The target was an anti-sigma factor antagonist from Planctomycetota, with the sequence: MGSLTLTTRTEGNAVILTASGDVDLSGSPLLRQELKKHAGKKIVVDLSAVPYMDSSGLATLVEAMQTSRKGGGQLFLCALGDRVRSIFSIAKLESVFKIVPSVEAALAG

The starting binder was a 122-residue nanobody (VHH), with the sequence: QVQLVESGGGSVQAGGSLRLSCAASGSTSGIFIMGWYRQAPGKQRELVAAIFGDDNTHYADFVKGRFTISRDNAKNTVYLQMNSLKPEDTAVYYCKADAIFRGDEVKLEDYWGQGTQVTVSS

Residues are numbered sequentially along each chain, not by an antibody scheme. All structures and binding changes were computed, and none was measured.

The site on the target combined a largely hydrophobic surface (Leu58, Ala59, Ile87, Ile90, Ala91 and Leu93) with a more polar region around Tyr52, Asp54, Ser55 and Arg83. All three CDRs of the binder and several framework residues touched it.

In round 1, F32V with G53P was predicted to diminish affinity. The binder's Phe32, in CDR1, had rested against target Ser55, Leu58, Ile87 and Ala91, whereas valine reached only Ile90, as did the new CDR2 proline. Loss of the broad aromatic surface was a plausible cause, although proline may also have strained its loop. The starting sequence remained the working design.

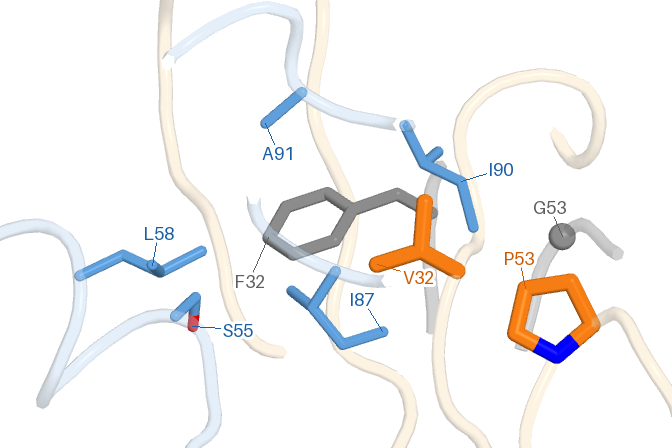
F32V and G53P near target Leu58, Ile87 and Ile90, with old side chains in gray, new ones in orange and target residues in blue. Each close-up shows one of several predicted models, with close polar atoms joined by dashes; a bond that most other predictions lack is treated as absent in the text.

In round 2, D98K with L108T sharply lowered predicted affinity relative to the working design. In the binder's CDR3, Asp98 had hydrogen-bonded to the backbone and side chain of target Ser55, while Leu108 lay against target Ser55, Leu58 and Ala59. The variant could not be placed reliably. Although lysine would remove a repulsion with nearby target Asp54, it cannot accept hydrogen bonds as aspartate does, and threonine offers less nonpolar surface than leucine.

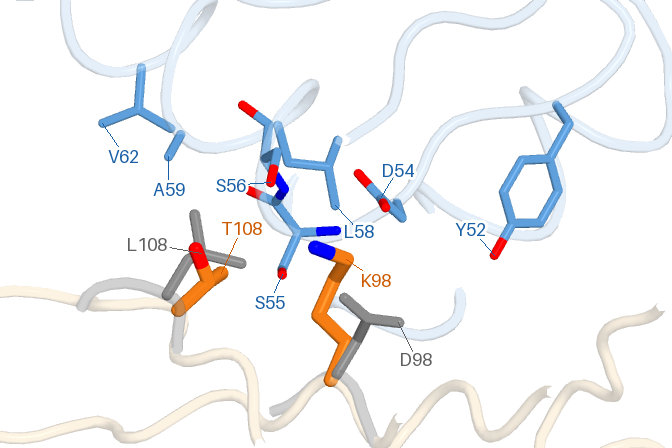
L108T and D98K, laid onto the earlier pose, with target Asp54, Ser55, Leu58 and Ala59.

For T57Q with D98N, in round 3, the model returned severely impaired binding. No dependable pose emerged. The binder's Thr57, in CDR2, had bonded to target Arg83 through its backbone, which glutamine also has, so the lost carboxylate at binder position 98 seemed the likelier cause.

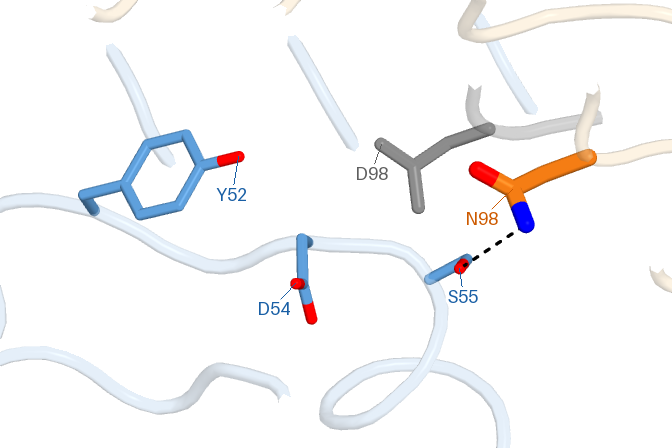
D98N with target Tyr52, Asp54 and Ser55.

With H58Y and V106I, in round 4, the modelled association improved. Like the histidine, the new CDR2 tyrosine lay against target Tyr52 and Arg83, but it also hydrogen-bonded to Asp22. In CDR3, isoleucine's extra carbon let it pack against target Leu93, which valine had only grazed. Either could have helped, and both replacements entered the working design.

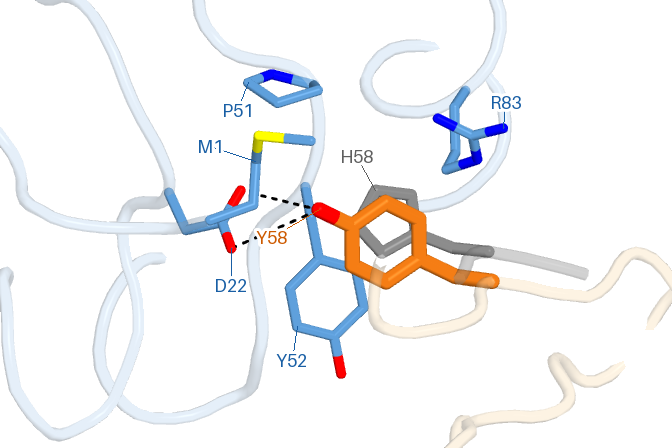
H58Y with target Asp22, Pro51, Tyr52 and Arg83.

The round 5 variant, carrying Y58R, E109H and D110L, lost much of its predicted affinity. The arginine formed a salt bridge with target Asp22 but also sat close to the positive Arg83, and the binder's Ile33 and Ala50 lost contact with target Tyr52. Repulsion and poorer packing may have outweighed the new bridge. The two CDR3 positions stayed peripheral.

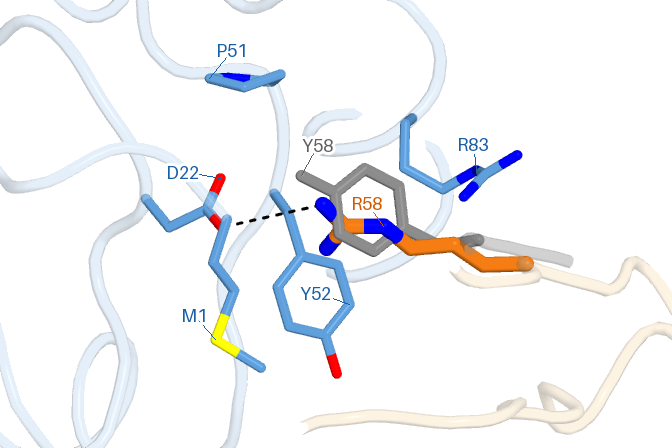
Y58R with target Asp22, Tyr52 and Arg83.

In round 6, the computed effect of F52S with L108F was to boost binding. The new CDR3 phenylalanine kept leucine's contacts and extended to target Val62 and Leu93, suggesting that the ring covered this helical surface better. In CDR2, serine gave up packing against target Tyr52, Arg83 and Ile87, while the binder's Asp54 and Asn56 hydrogen-bonded to target Ser86. Both replacements were carried forward.

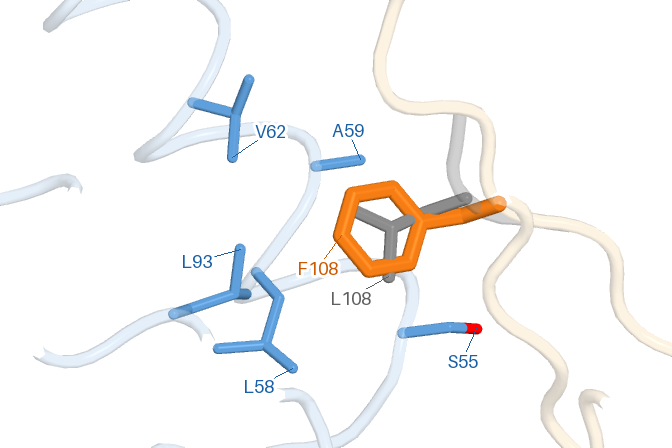
L108F with target Ser55, Leu58, Ala59, Val62 and Leu93.

In round 7, G53S, K107T and D110L together were predicted to enhance affinity. The contacts did not explain this. On the binder, Ser53 only brushed target Ile90, position 107 still had no lasting partner, and Leu110 skimmed target Leu25, Ser55 and Ser56. Binder Ile33 and Phe108 even lost their respective contacts with target Tyr52 and Leu93. All three replacements joined the working design.

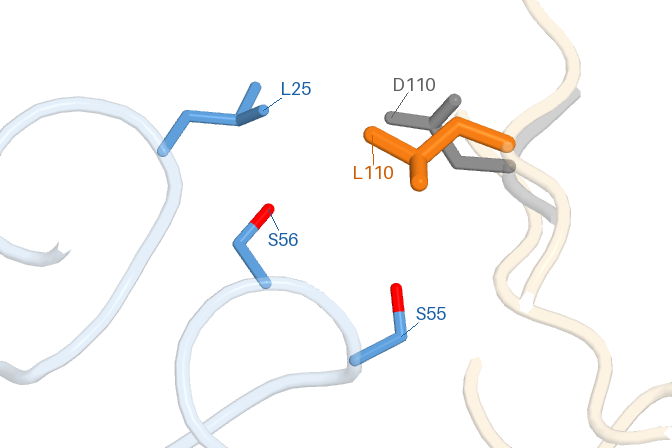
D110L with target Leu25, Ser55 and Ser56.

In round 8, F32H with R102Q took predicted affinity far below that of the working design. The more polar histidine kept contact with target Ile90 but not with Ser55 or Leu58. In CDR3, the binder's Arg102 had hydrogen-bonded to the backbones of target Ala91 and Lys92, and glutamine retained only the second bond. Both losses probably mattered.

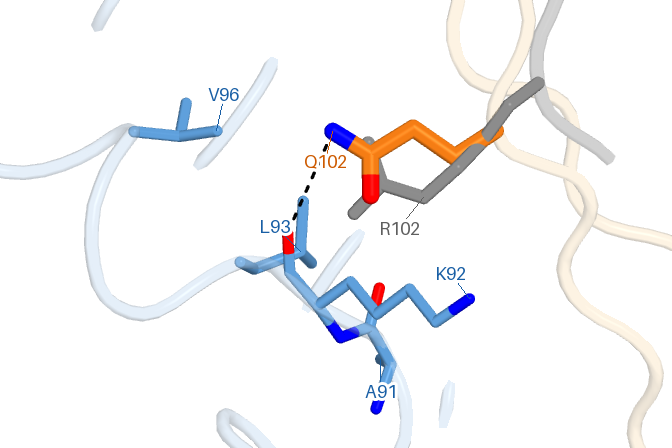
R102Q with target Ala91, Lys92, Leu93 and Val96.

The calculation for D54E, Y58L and R102N, in round 9, gave greatly impaired binding. The variant had no credible bound arrangement. Each original side chain had made hydrogen bonds: the aspartate to target Ser86, the tyrosine to Asp22 and the arginine to the backbone of Ala91 and Lys92. Disturbing all three may have left too few polar anchors.

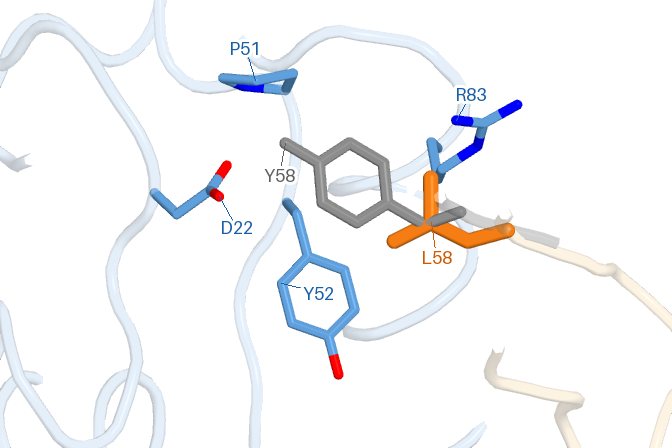
Y58L with target Asp22, Pro51, Tyr52 and Arg83.

With Y58S and L110Y, in round 10, the modelled association roughly held. Serine lost the bond to target Asp22 but stayed against Tyr52 and bonded to Arg83, which also gained bonds from the binder's Ser52 and Asn56 backbone. The new CDR3 tyrosine packed against target Leu25. These gains may have offset the missing CDR2 ring, but the variant was not adopted.

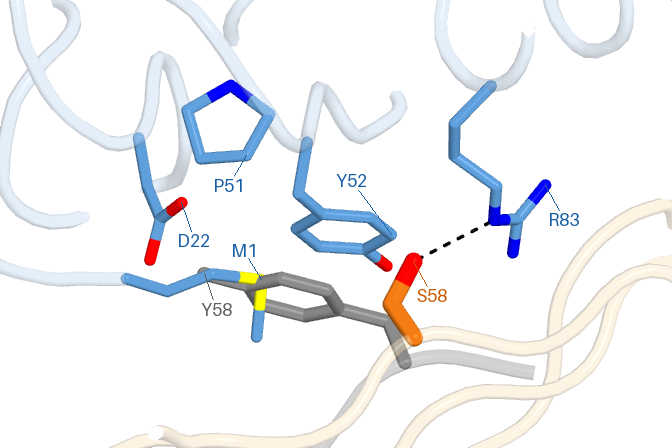
Y58S with target Met1, Asp22, Tyr52 and Arg83.

In round 11, the variant with Y58F, R102L and F108Y suffered a large loss of predicted affinity. Without its hydroxyl, binder residue 58 no longer bonded to target Asp22. The leucine still touched target Lys92 but could not supply arginine's hydrogen bonds, and the new tyrosine traded target Val62 for Leu93. The bond to target Ser86 also vanished, suggesting that packing could not make up for the lost polar contacts.

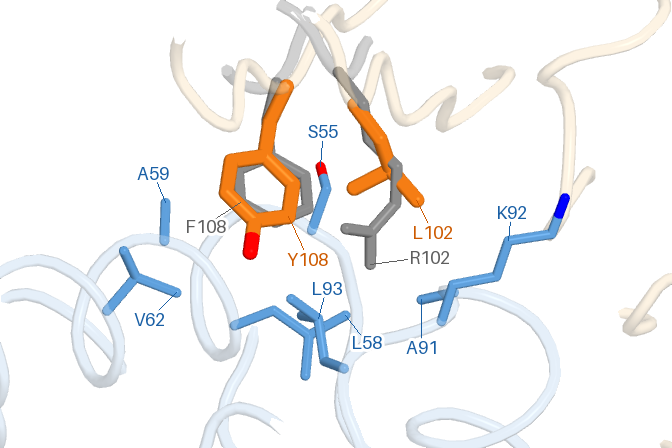
F108Y and R102L with target Leu58, Val62, Ala91, Lys92 and Leu93.

In round 12, Y58M with F108L acted to reduce computed binding greatly. Of the tyrosine's partners, methionine kept only target Tyr52, and leucine covered only target Leu58 and Ala59. The binder shifted, loosening its CDR1 and framework contacts, and a new salt bridge from its Glu105 to target Lys70 apparently did not compensate. The two rings may have helped to hold its orientation.

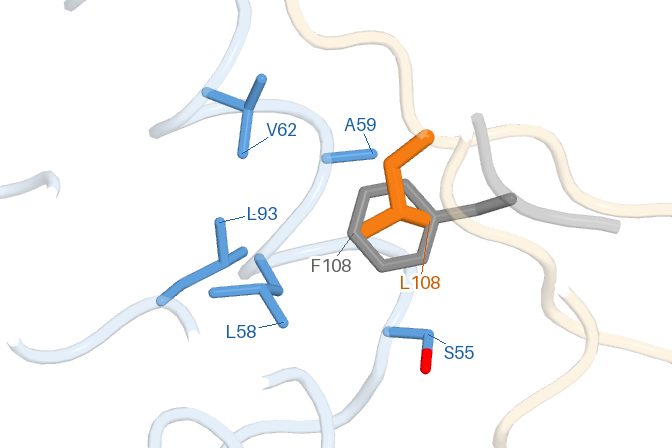
F108L with target Ser55, Leu58, Ala59 and Val62.

In round 13, S53L with R102L appeared in the model to diminish affinity. Binder residue 53 remained in glancing contact with target Ile90, while Leu102 again lay against target Lys92 without bonding to the backbone. With no other contacts changed, the loss of arginine's hydrogen bonds was the simplest explanation.

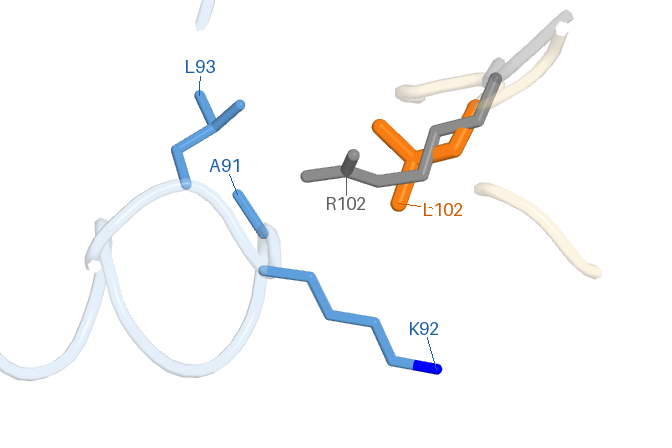
R102L with target Ala91, Lys92 and Leu93.

Against the working design, E105T with F108L, in round 14, lowered predicted affinity steeply. In CDR3, the glutamate had lacked a stable partner, and threonine scarcely reached target Gln66. Leucine kept target Leu58, Ala59 and Val62 but lost Ser55, and the binder's Arg102 stopped packing against target Lys92. These modest changes only partly accounted for so large a drop.

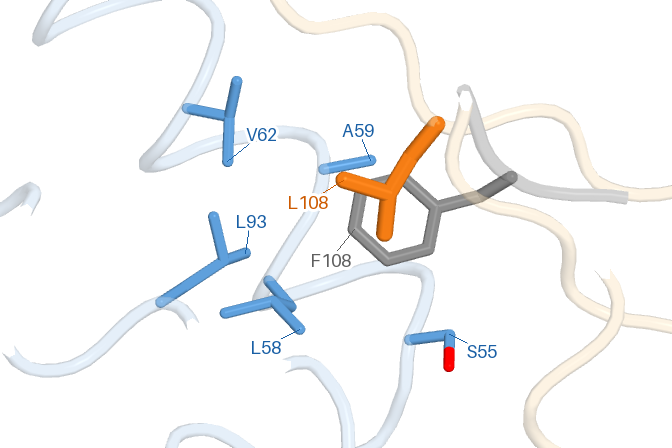
F108L with target Ser55, Leu58, Ala59, Val62 and Leu93.

For F32I with F108N, in round 15, the prediction was severely impaired binding. The model settled on no convincing complex. Both phenylalanines had pressed against target Ser55 and Leu58, and a smaller branched residue and a polar amide were presumably too little to cover that patch.

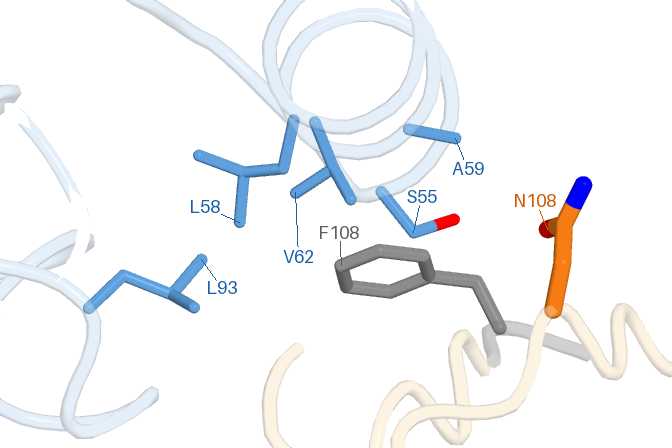
F108N, laid onto the earlier pose, with target Ser55, Leu58, Ala59 and Val62.

With R102K, I106L and F108R, in round 16, the computed association deteriorated sharply. The pose was too uncertain for new contacts to be read. In the earlier geometry, arginine at binder position 108 would bring a charge against the nonpolar target Leu58, Ala59 and Val62. Lysine at 102 might not reproduce both backbone bonds, and the effect of leucine at 106 could not be separated.

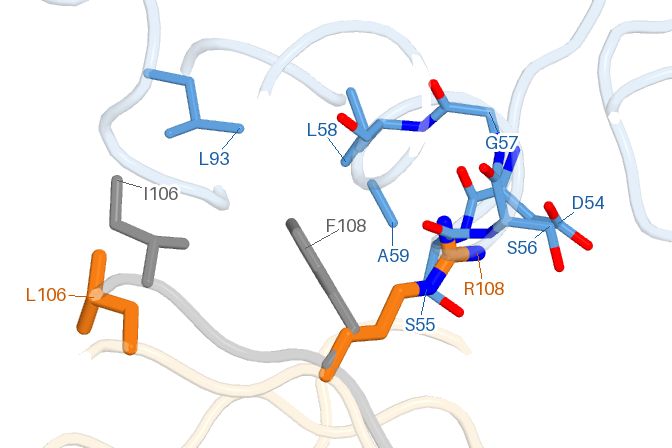
F108R and I106L, laid onto the earlier pose, with target Ser55, Leu58, Ala59 and Leu93.

The Y58H and F108L variant of round 17 lost predicted affinity. Both replacements restored starting residues. Histidine bonded to target Asp22 and touched Tyr52 but lacked the packing against Pro51 and Arg83, while leucine fell short of target Val62. This was consistent with a benefit from the larger aromatic side chain at one or both positions.

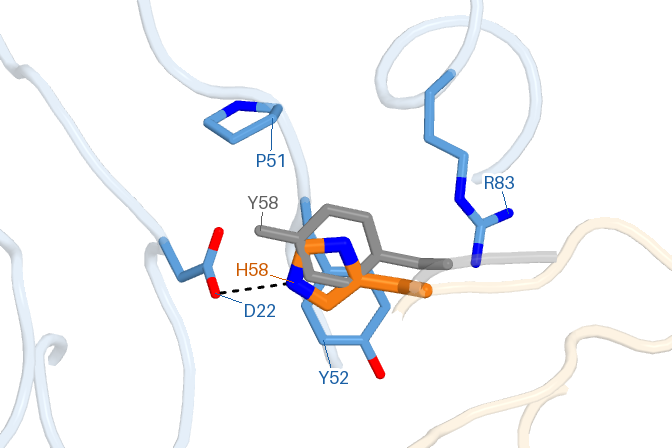
Y58H with target Asp22, Pro51, Tyr52 and Arg83.

In round 18, the expected effect of Y58S, K96E and R102D was a large reduction in binding. No trustworthy complex was obtained. The binder's Lys96, in CDR3, had formed a salt bridge with target Asp54, which glutamate would repel, and aspartate could not donate arginine's bonds to the target backbone. Because Y58S had been tolerated in round 10, the charge reversals were the more probable cause.

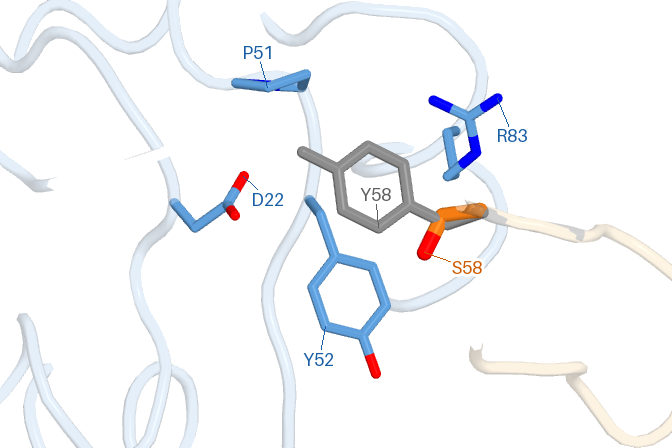
Y58S, laid onto the earlier pose, with target Asp22, Pro51, Tyr52 and Arg83.

The best design was that of round 7, which carried F52S, G53S, H58Y, V106I, K107T, L108F and D110L. Its interface was modelled with confidence, and it was predicted to bind far better than the starting nanobody.

Its sequence was: QVQLVESGGGSVQAGGSLRLSCAASGSTSGIFIMGWYRQAPGKQRELVAAISSDDNTYYADFVKGRFTISRDNAKNTVYLQMNSLKPEDTAVYYCKADAIFRGDEITFELYWGQGTQVTVSS

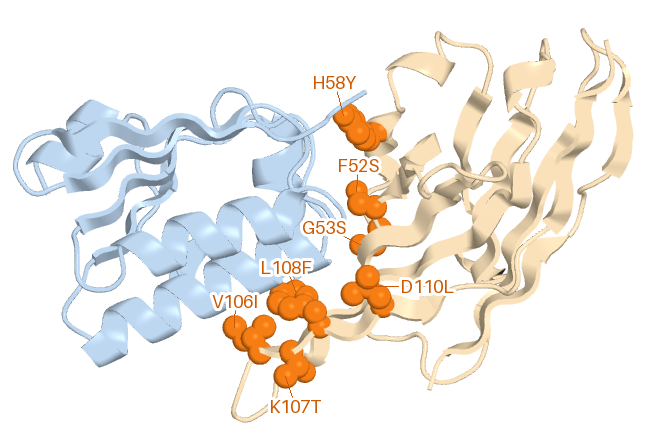
The whole final complex, with the target in pale blue, the binder in pale orange and side chains that differ from the start as orange spheres.

No replacement was tested alone, so preferences at single positions remained inferences. The predictions favored phenylalanine at binder positions 32 and 108, covering the helical surface around target Ser55 and Leu58, with isoleucines at 33, 100 and 106 against target Ile87, Ala91 and Leu93. At binder position 58 they favored tyrosine, which both packed against target Tyr52 and bonded to Asp22, although serine was tolerated alongside L110Y. The favored polar anchors were binder Lys96 opposite target Asp54, binder Asp98 at target Ser55, binder Arg102 on the backbone of target Ala91 and Lys92, and binder Asp54 at target Ser86. The predictions disfavored variants with smaller or more polar side chains at binder positions 32 and 108, arginine or nonpolar side chains at 58, an acid at 96, or any of the substitutes tried for Asp98 and Arg102.